# Mutating an antibody Fv against sulfur carrier protein ThiS

## The starting design

The starting design is an antibody Fv whose heavy and light chains both rest on strands and loops of the bacterial sulfur carrier protein ThiS. Every structure and outcome here is a computer prediction, not a measurement.

Target: MMELTVNGKKQQFENVSNIIDLLNALEIQRDQVAVMVNGDVIRRADHPTTQLHDGDAVEIITIVGGGA

Starting design: VH: EVKLVESGGGLVKPGGSLKLSCAASGFSLDRKLISWVRQTADKRLEWVASILTDELIHYSGSVKGRFTISRDIARNILYLQMSSLRSEDTAMYYCARQRSSSSALAYWGQGTLVTVSA VL: DVVVTQTPLSLPVSLGDQASISCRSSQSLQLNNGVDRLEWYLQKPGQSPKLLIYKASDRASGVPDRFSGSGSGTDFTLKISRVEAEDLGVYYCFQSLYMPFTFGGGTKLEIK

In silico complex, binder last:
Amino acid sequence: MMELTVNGKKQQFENVSNIIDLLNALEIQRDQVAVMVNGDVIRRADHPTTQLHDGDAVEIITIVGGGA
Amino acid sequence: EVKLVESGGGLVKPGGSLKLSCAASGFSLDRKLISWVRQTADKRLEWVASILTDELIHYSGSVKGRFTISRDIARNILYLQMSSLRSEDTAMYYCARQRSSSSALAYWGQGTLVTVSA
Amino acid sequence: DVVVTQTPLSLPVSLGDQASISCRSSQSLQLNNGVDRLEWYLQKPGQSPKLLIYKASDRASGVPDRFSGSGSGTDFTLKISRVEAEDLGVYYCFQSLYMPFTFGGGTKLEIK
Repeated sequence: MMELTVNGKKQQFENVSNIIDLLNALEIQRDQVAVMVNGDVIRRADHPTTQLHDGDAVEIITIVGGGA
Repeated sequence: EVKLVESGGGLVKPGGSLKLSCAASGFSLDRKLISWVRQTADKRLEWVASILTDELIHYSGSVKGRFTISRDIARNILYLQMSSLRSEDTAMYYCARQRSSSSALAYWGQGTLVTVSA
Repeated sequence: DVVVTQTPLSLPVSLGDQASISCRSSQSLQLNNGVDRLEWYLQKPGQSPKLLIYKASDRASGVPDRFSGSGSGTDFTLKISRVEAEDLGVYYCFQSLYMPFTFGGGTKLEIK
């Protein structure tokens, strides 16, 4: 069990250790978002190796969903 | 203290080019969501561009292909290279940074005025 | 692009009145966890925009509690319970979930 603040809402997650795990748990396609952790933007190449810790603040920004 | 200072605005003819700077202090530009936002004379605000990483840069449709956002991390300066300028690009240009815990734009500079006129 | 539409465009008030500004989005601004990515900004004459509200209802640091944000999904409201002279200026809503990020057209709060 890990508690994260995702876009400002506290949520509990099972079996989440890195950014990829979180995006899968939220059913978000990885290539459609930018991710910030504790105020830092994380490069997409670094998502698999970026570990999340209890209490981390994660911001997820959709980068393709509003396009004309 | 987080501080952003824009510079490089001025008068330029249609079709011309101009490079804006945003000098940051009190934080590193590295790994921060930084945006350019402009305000026209009628007070409308328009998001122009954001840099999230050097590989992930987004532009509004109105400037895509004409403007290039970039940054110099060592000097802590954000740039906006503007080309093929049009009269509708006339605006006050602000740089803005997100809150540490959200993408809301909590820190704004004072702006630099760009006037595109024949 | 996601369009956000503000009403009214001009809002004349007397000091001490309540003011209410509406923002409607062409798409839901809610992530699947229920959080809305809508902000409100105030620009006073001669100043840069200043963040008032984020996540639809959270007040930014230093913002008086007479400002309140509400709504979810596509319909949002900013209320000022007792307008003071320092509150005059142009208010903007802003969606920060989908790029390109988009502002509403603005609402000028002014003394009638």

Binder residues carry H: (heavy) or L: (light), and target residues have no prefix. Numbering is sequential along each chain, without an antibody scheme.

The heavy chain forms salt bridges with D40 and covers nonpolar residues including M36, V41, I61 and I63. In the light chain, CDR-L1 lies against N7 and K9 and pairs with E59, while CDR-L3 hydrogen-bonds backbone to backbone with T62.

## Variant 1: H:S102Y and L:Y98F

H:S102 grazes M36 and E59, and L:Y98 rests on T62. What follows from enlarging the serine and removing the tyrosine's hydroxyl?

Result: The pair is predicted to be tolerated, without gain, and is not kept. H:Y102 only brushes E59, and L:F98 loses T62. New contacts elsewhere, including H:L33 against M36, may offset the loss.

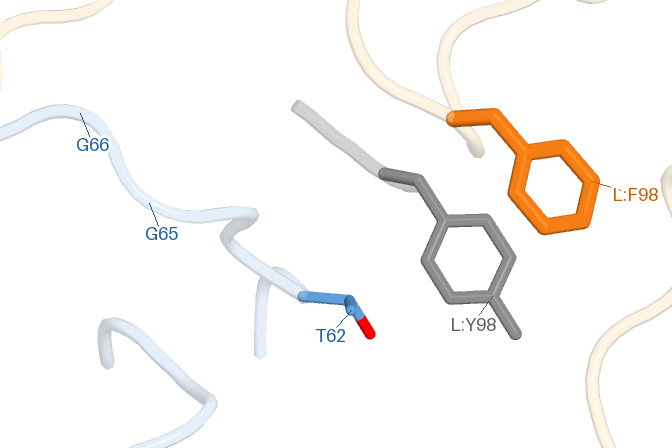
L:Y98F near T62, with the old side chain gray, the new one orange and target residues blue. Here and below, any dashes link polar atoms that lie close in one sampled model; the description keeps to bonds found in a majority of the models.

## Variant 2: L:V35P and L:R37Y

L:V35 lies against N7 and K9, and L:R37 forms a salt bridge with E59. How do proline and tyrosine compare?

Result: The variant ranks about the same, so the starting design stays. L:P35 still touches N7, and L:Y37 hydrogen-bonds to N7 and the I60 backbone. L:K55 takes over the E59 salt bridge, which may compensate for the missing arginine.

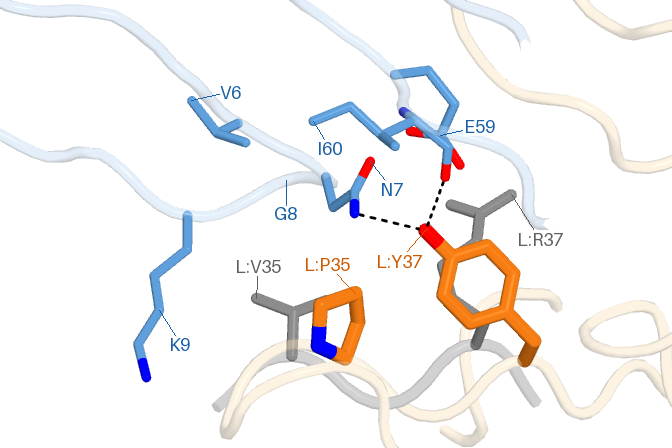
L:R37Y and L:V35P with N7, K9, E59 and I60.

## Variant 3: H:L33D and H:S100R

H:L33 sits at the edge of M36, V41 and I61, while H:S100 shares a backbone hydrogen bond with G39. What do charges do here?

Result: The modelled interaction gets weaker, and no reliable arrangement emerges. One possible cost is stripping water from an aspartate beside nonpolar side chains.

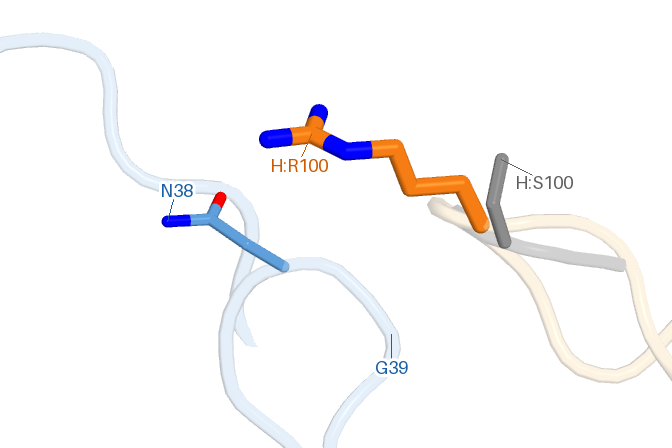
H:S100R beside N38 and G39.

## Variant 4: H:R31E and L:Y98D

H:R31 forms a salt bridge with D40 and a backbone hydrogen bond with V41, and L:Y98 contacts T62. What if both become acidic?

Result: This variant ranks worse, and its placement is uncertain. Glutamate probably repels D40, though losing the tyrosine ring may also matter.

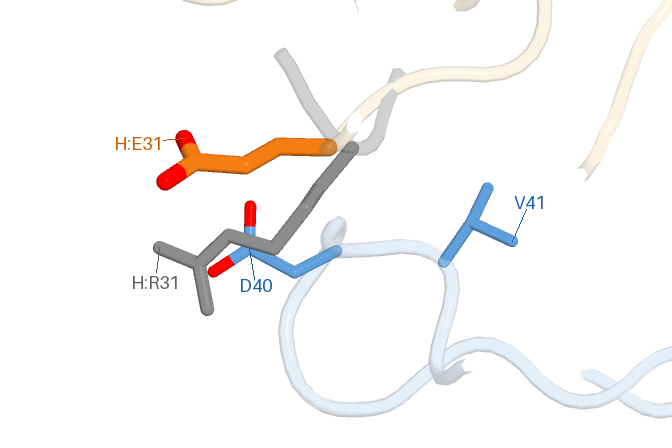
H:R31E beside D40 and V41.

## Variant 5: H:Q98H and H:S100T

In CDR-H3, H:Q98 leans on M36 and H:S100 bonds to the G39 backbone. How do a ring and a branched side chain fare?

Result: The pair is predicted to weaken binding. Without a dependable model of the complex, contacts cannot explain why.

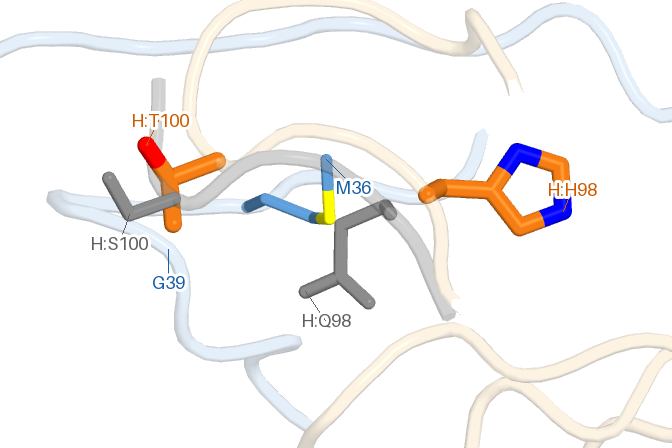
H:S100T and H:Q98H with M36 and G39.

## Variant 6: H:L52D and L:L97Q

H:L52 covers V41, and the L:L97 backbone pairs with that of T62. What happens when both leucines turn polar?

Result: The variant underperforms in silico, with no trustworthy docking. Glutamine could in principle keep a backbone bond, so placing a charge against V41 seems the likelier cause.

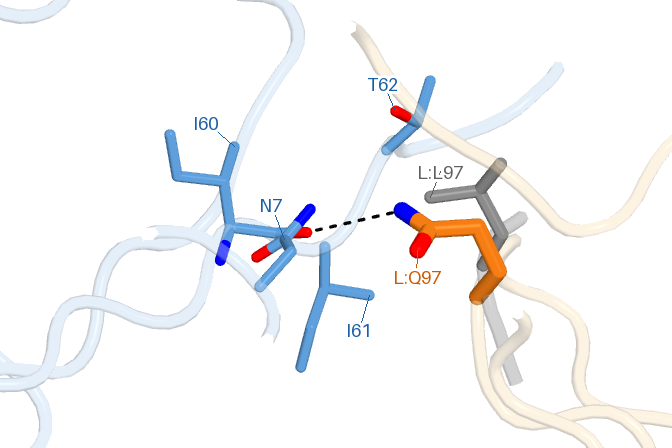
L:L97Q near N7, I60, I61 and T62.

## Variant 7: H:S101L and H:S103P

H:S101 scarcely reaches E59, and H:S103 touches I61. What comes of making these CDR-H3 serines nonpolar?

Result: The modelled interaction gets much stronger, making this the best design so far. H:L101 meets N38, and H:P103 sits against E59 and I61. The G39 backbone now bonds to H:K32 instead of H:S100. Added packing and a stiffer loop may both help, but neither mutation is tested alone.

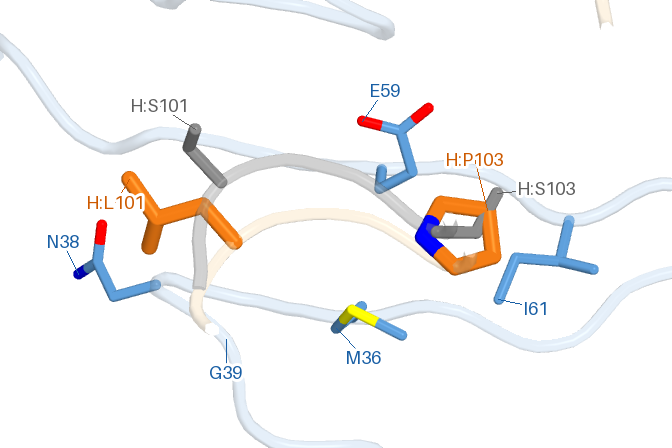
H:S103P and H:S101L with M36, N38, E59 and I61.

## Variant 8: H:K32N and H:L56G

H:K32 engages D40 and the G39 backbone, while H:L56 rests on A34. What does shortening both do?

Result: It is predicted to be very damaging, and the binder cannot be placed with confidence. Asparagine cannot form the salt bridge and glycine has no side chain to pack, so either could be responsible.

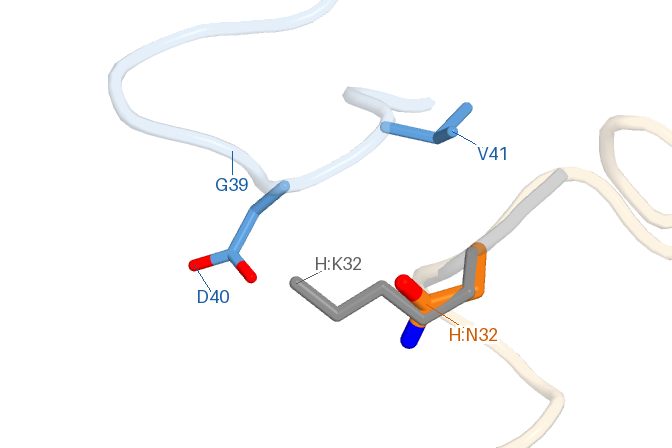
H:K32N near G39, D40 and V41.

## Variant 9: H:L56I and L:V35Y

H:L56 contacts A34, and L:V35 now only skims N7 and K9. How do an isomer and a large aromatic compare?

Result: The ranking hardly moves, and neither mutation is kept. H:I56 touches R44 instead. L:Y35 lies against N7, G8 and E59, hydrogen-bonding to E59 and, backbone to backbone, to N7. L:N33 loses its bonds to V6 and K9, perhaps cancelling those gains.

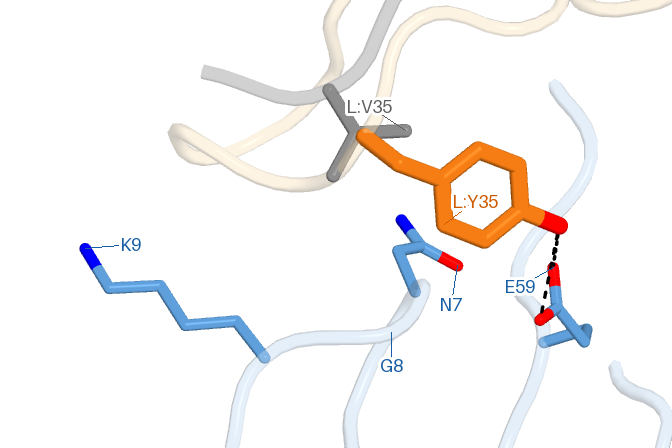
L:V35Y with N7, G8, K9 and E59.

## Variant 10: L:L31H and L:R37L

L:L31 touches N7, while L:R37 pairs with E59 and bonds to the I60 backbone. What if the first turns polar and the second nonpolar?

Result: The variant ranks far worse. L:H31 keeps N7 and adds a hydrogen bond to it, but L:L37 makes no lasting contact. The likely cost is the polar bonding at this position, which the earlier tyrosine could still supply.

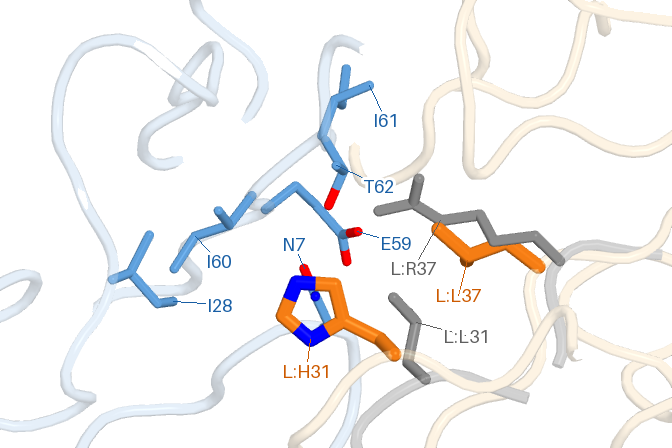
L:R37L and L:L31H with N7, I28, E59 and I60.

## Variant 11: H:H58V and L:V35D

H:H58 lies on I63, and L:V35 remains at the fringe of N7 and K9. What do valine and aspartate bring?

Result: The pair is predicted to strengthen binding and joins the best design so far. H:V58 keeps I63, while L:D35 fits against N7 and G8 and shares a backbone bond with N7. Elsewhere, H:L56 reaches R44 and H:P103 reaches M36, though L:N33 again loses its bonds to V6 and K9. L:Y35 makes the same backbone bond without a net gain, so that bond alone is an unlikely explanation; valine may suit nonpolar I63 better.

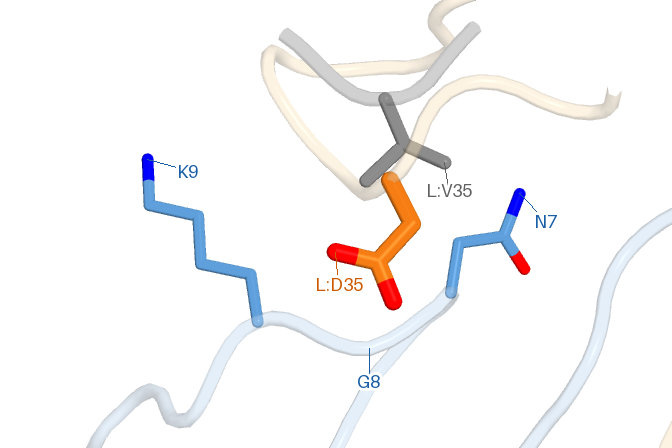
L:V35D beside N7, G8 and K9.

## Variant 12: H:Q98M and H:L101F

H:Q98 touches M36 and now bonds to the G39 backbone, and H:L101 contacts N38. What does more hydrophobic bulk do?

Result: Predicted binding weakens sharply, even though H:F101 spreads over N38, G39 and A57. H:M98 keeps M36 but loses the hydrogen bond, and H:L33 slips off M36. The glutamine's amide may be important, or the ring may disturb its neighbours.

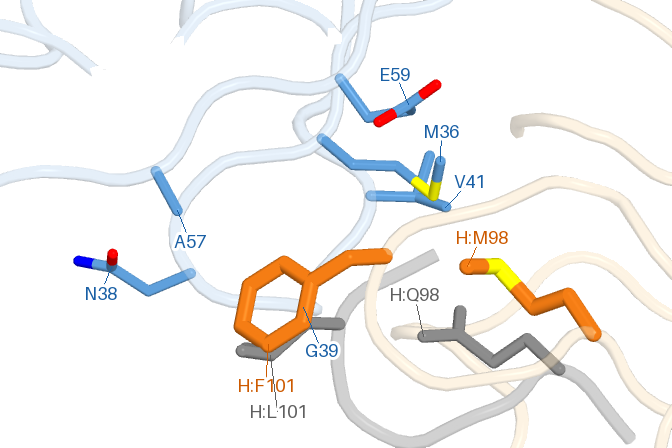
H:L101F and H:Q98M with M36, N38, G39 and A57.

## Variant 13: H:L33I and H:T53S

H:L33 now sits against M36, and H:T53 against R43. How does the design respond to two chemically similar replacements?

Result: It underperforms badly in silico, and the binder shifts on the target. H:I33 moves to V41, which H:S53 only grazes, and H:L56 loses R44 and I63. Exact side-chain shape appears to help seat the heavy chain.

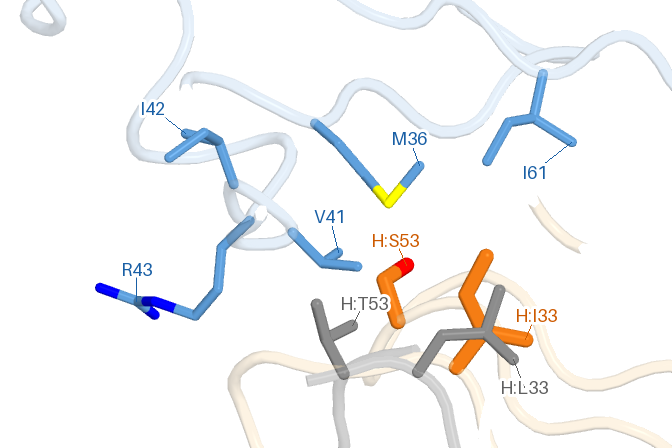
H:L33I and H:T53S with M36, V41 and R43.

## Variant 14: H:Q98F and L:N32Y

H:Q98 engages M36 and G39, while L:N32 lightly brushes K9, L26 and I28. What happens with aromatics at both?

Result: The modelled interaction gets far weaker, leaving no reliable structure to inspect. Phenylalanine cannot replace the side-chain bond to G39, although the tyrosine could also contribute.

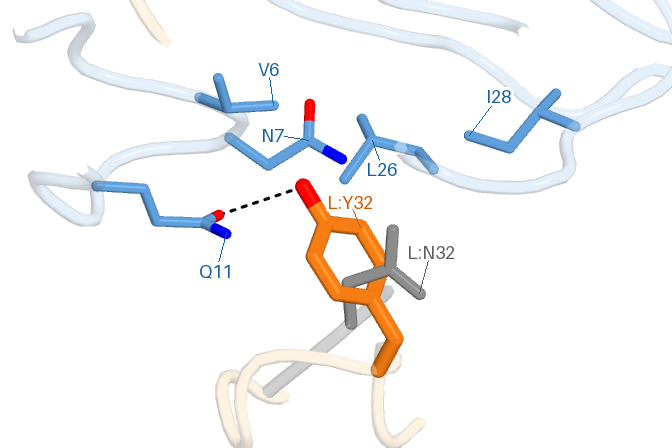
L:N32Y near N7, Q11, L26 and I28.

## Variant 15: L:G34A and L:D36S

L:G34 is only just within reach of N7 and K9, and L:D36 has no regular target partner. What do these CDR-L1 mutations change?

Result: The pair is predicted to be advantageous and is kept. L:A34 settles against N7, and L:L31 regains contact with it, while L:S36 still has no steady partner. Closer packing around N7 is a plausible reason, though the serine could act indirectly.

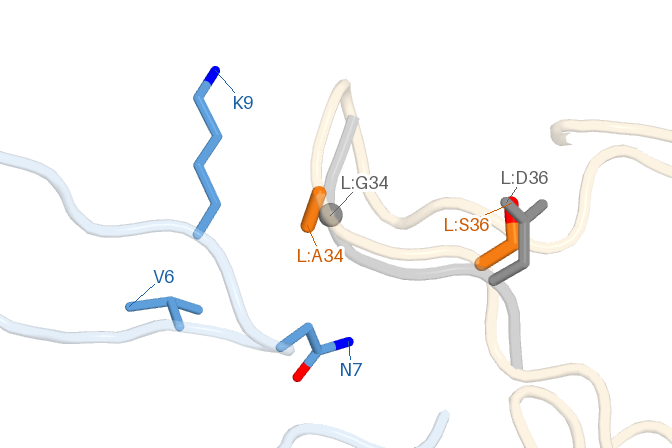
L:G34A and L:D36S with V6, N7 and K9.

## The final design

The overall best is variant 15, which carries H:H58V, H:S101L, H:S103P, L:G34A, L:V35D and L:D36S. It ranks far better than the start, and its interface is predicted with confidence.

Final design: VH: EVKLVESGGGLVKPGGSLKLSCAASGFSLDRKLISWVRQTADKRLEWVASILTDELIVYSGSVKGRFTISRDIARNILYLQMSSLRSEDTAMYYCARQRSLSPALAYWGQGTLVTVSA VL: DVVVTQTPLSLPVSLGDQASISCRSSQSLQLNNADSRLEWYLQKPGQSPKLLIYKASDRASGVPDRFSGSGSGTDFTLKISRVEAEDLGVYYCFQSLYMPFTFGGGTKLEIK

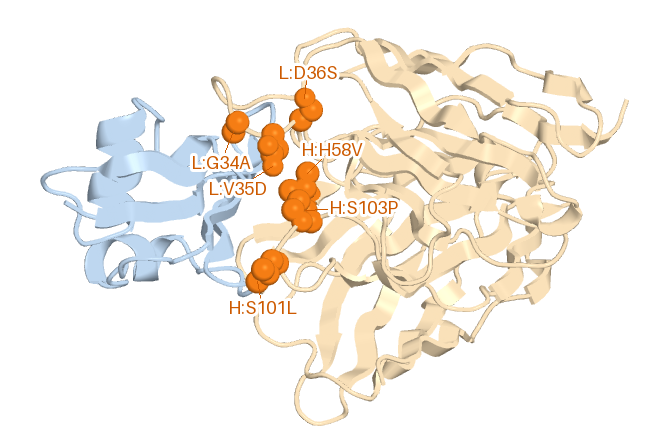
The final complex, with the target pale blue, the binder pale orange and side chains that differ from the start as orange spheres.

## What ThiS wants from a binder

All mutations come in pairs, so preferences at single positions are inferences. Over M36, V41, I61 and I63, the predictions favor well-fitted nonpolar side chains: H:L33, H:L52, H:L56, H:V58 and H:P103, with H:L101 nearby on N38.

They also favor positive partners for the acids, H:R31 and H:K32 at D40 and L:R37 at E59, and a glutamine at H:Q98 that bonds to the G39 backbone. Around N7, compact L:A34 and L:D35 fit alongside L:L31, while CDR-L3 pairs its backbone with T62 and V64.

The predictions disfavor acidic residues facing D40 or the nonpolar patch, replacing H:Q98, removing the polar bonds of H:K32 or L:R37, and reshaping H:L33 and H:T53 together. Extra contact from a larger aromatic does not guarantee stronger predicted binding.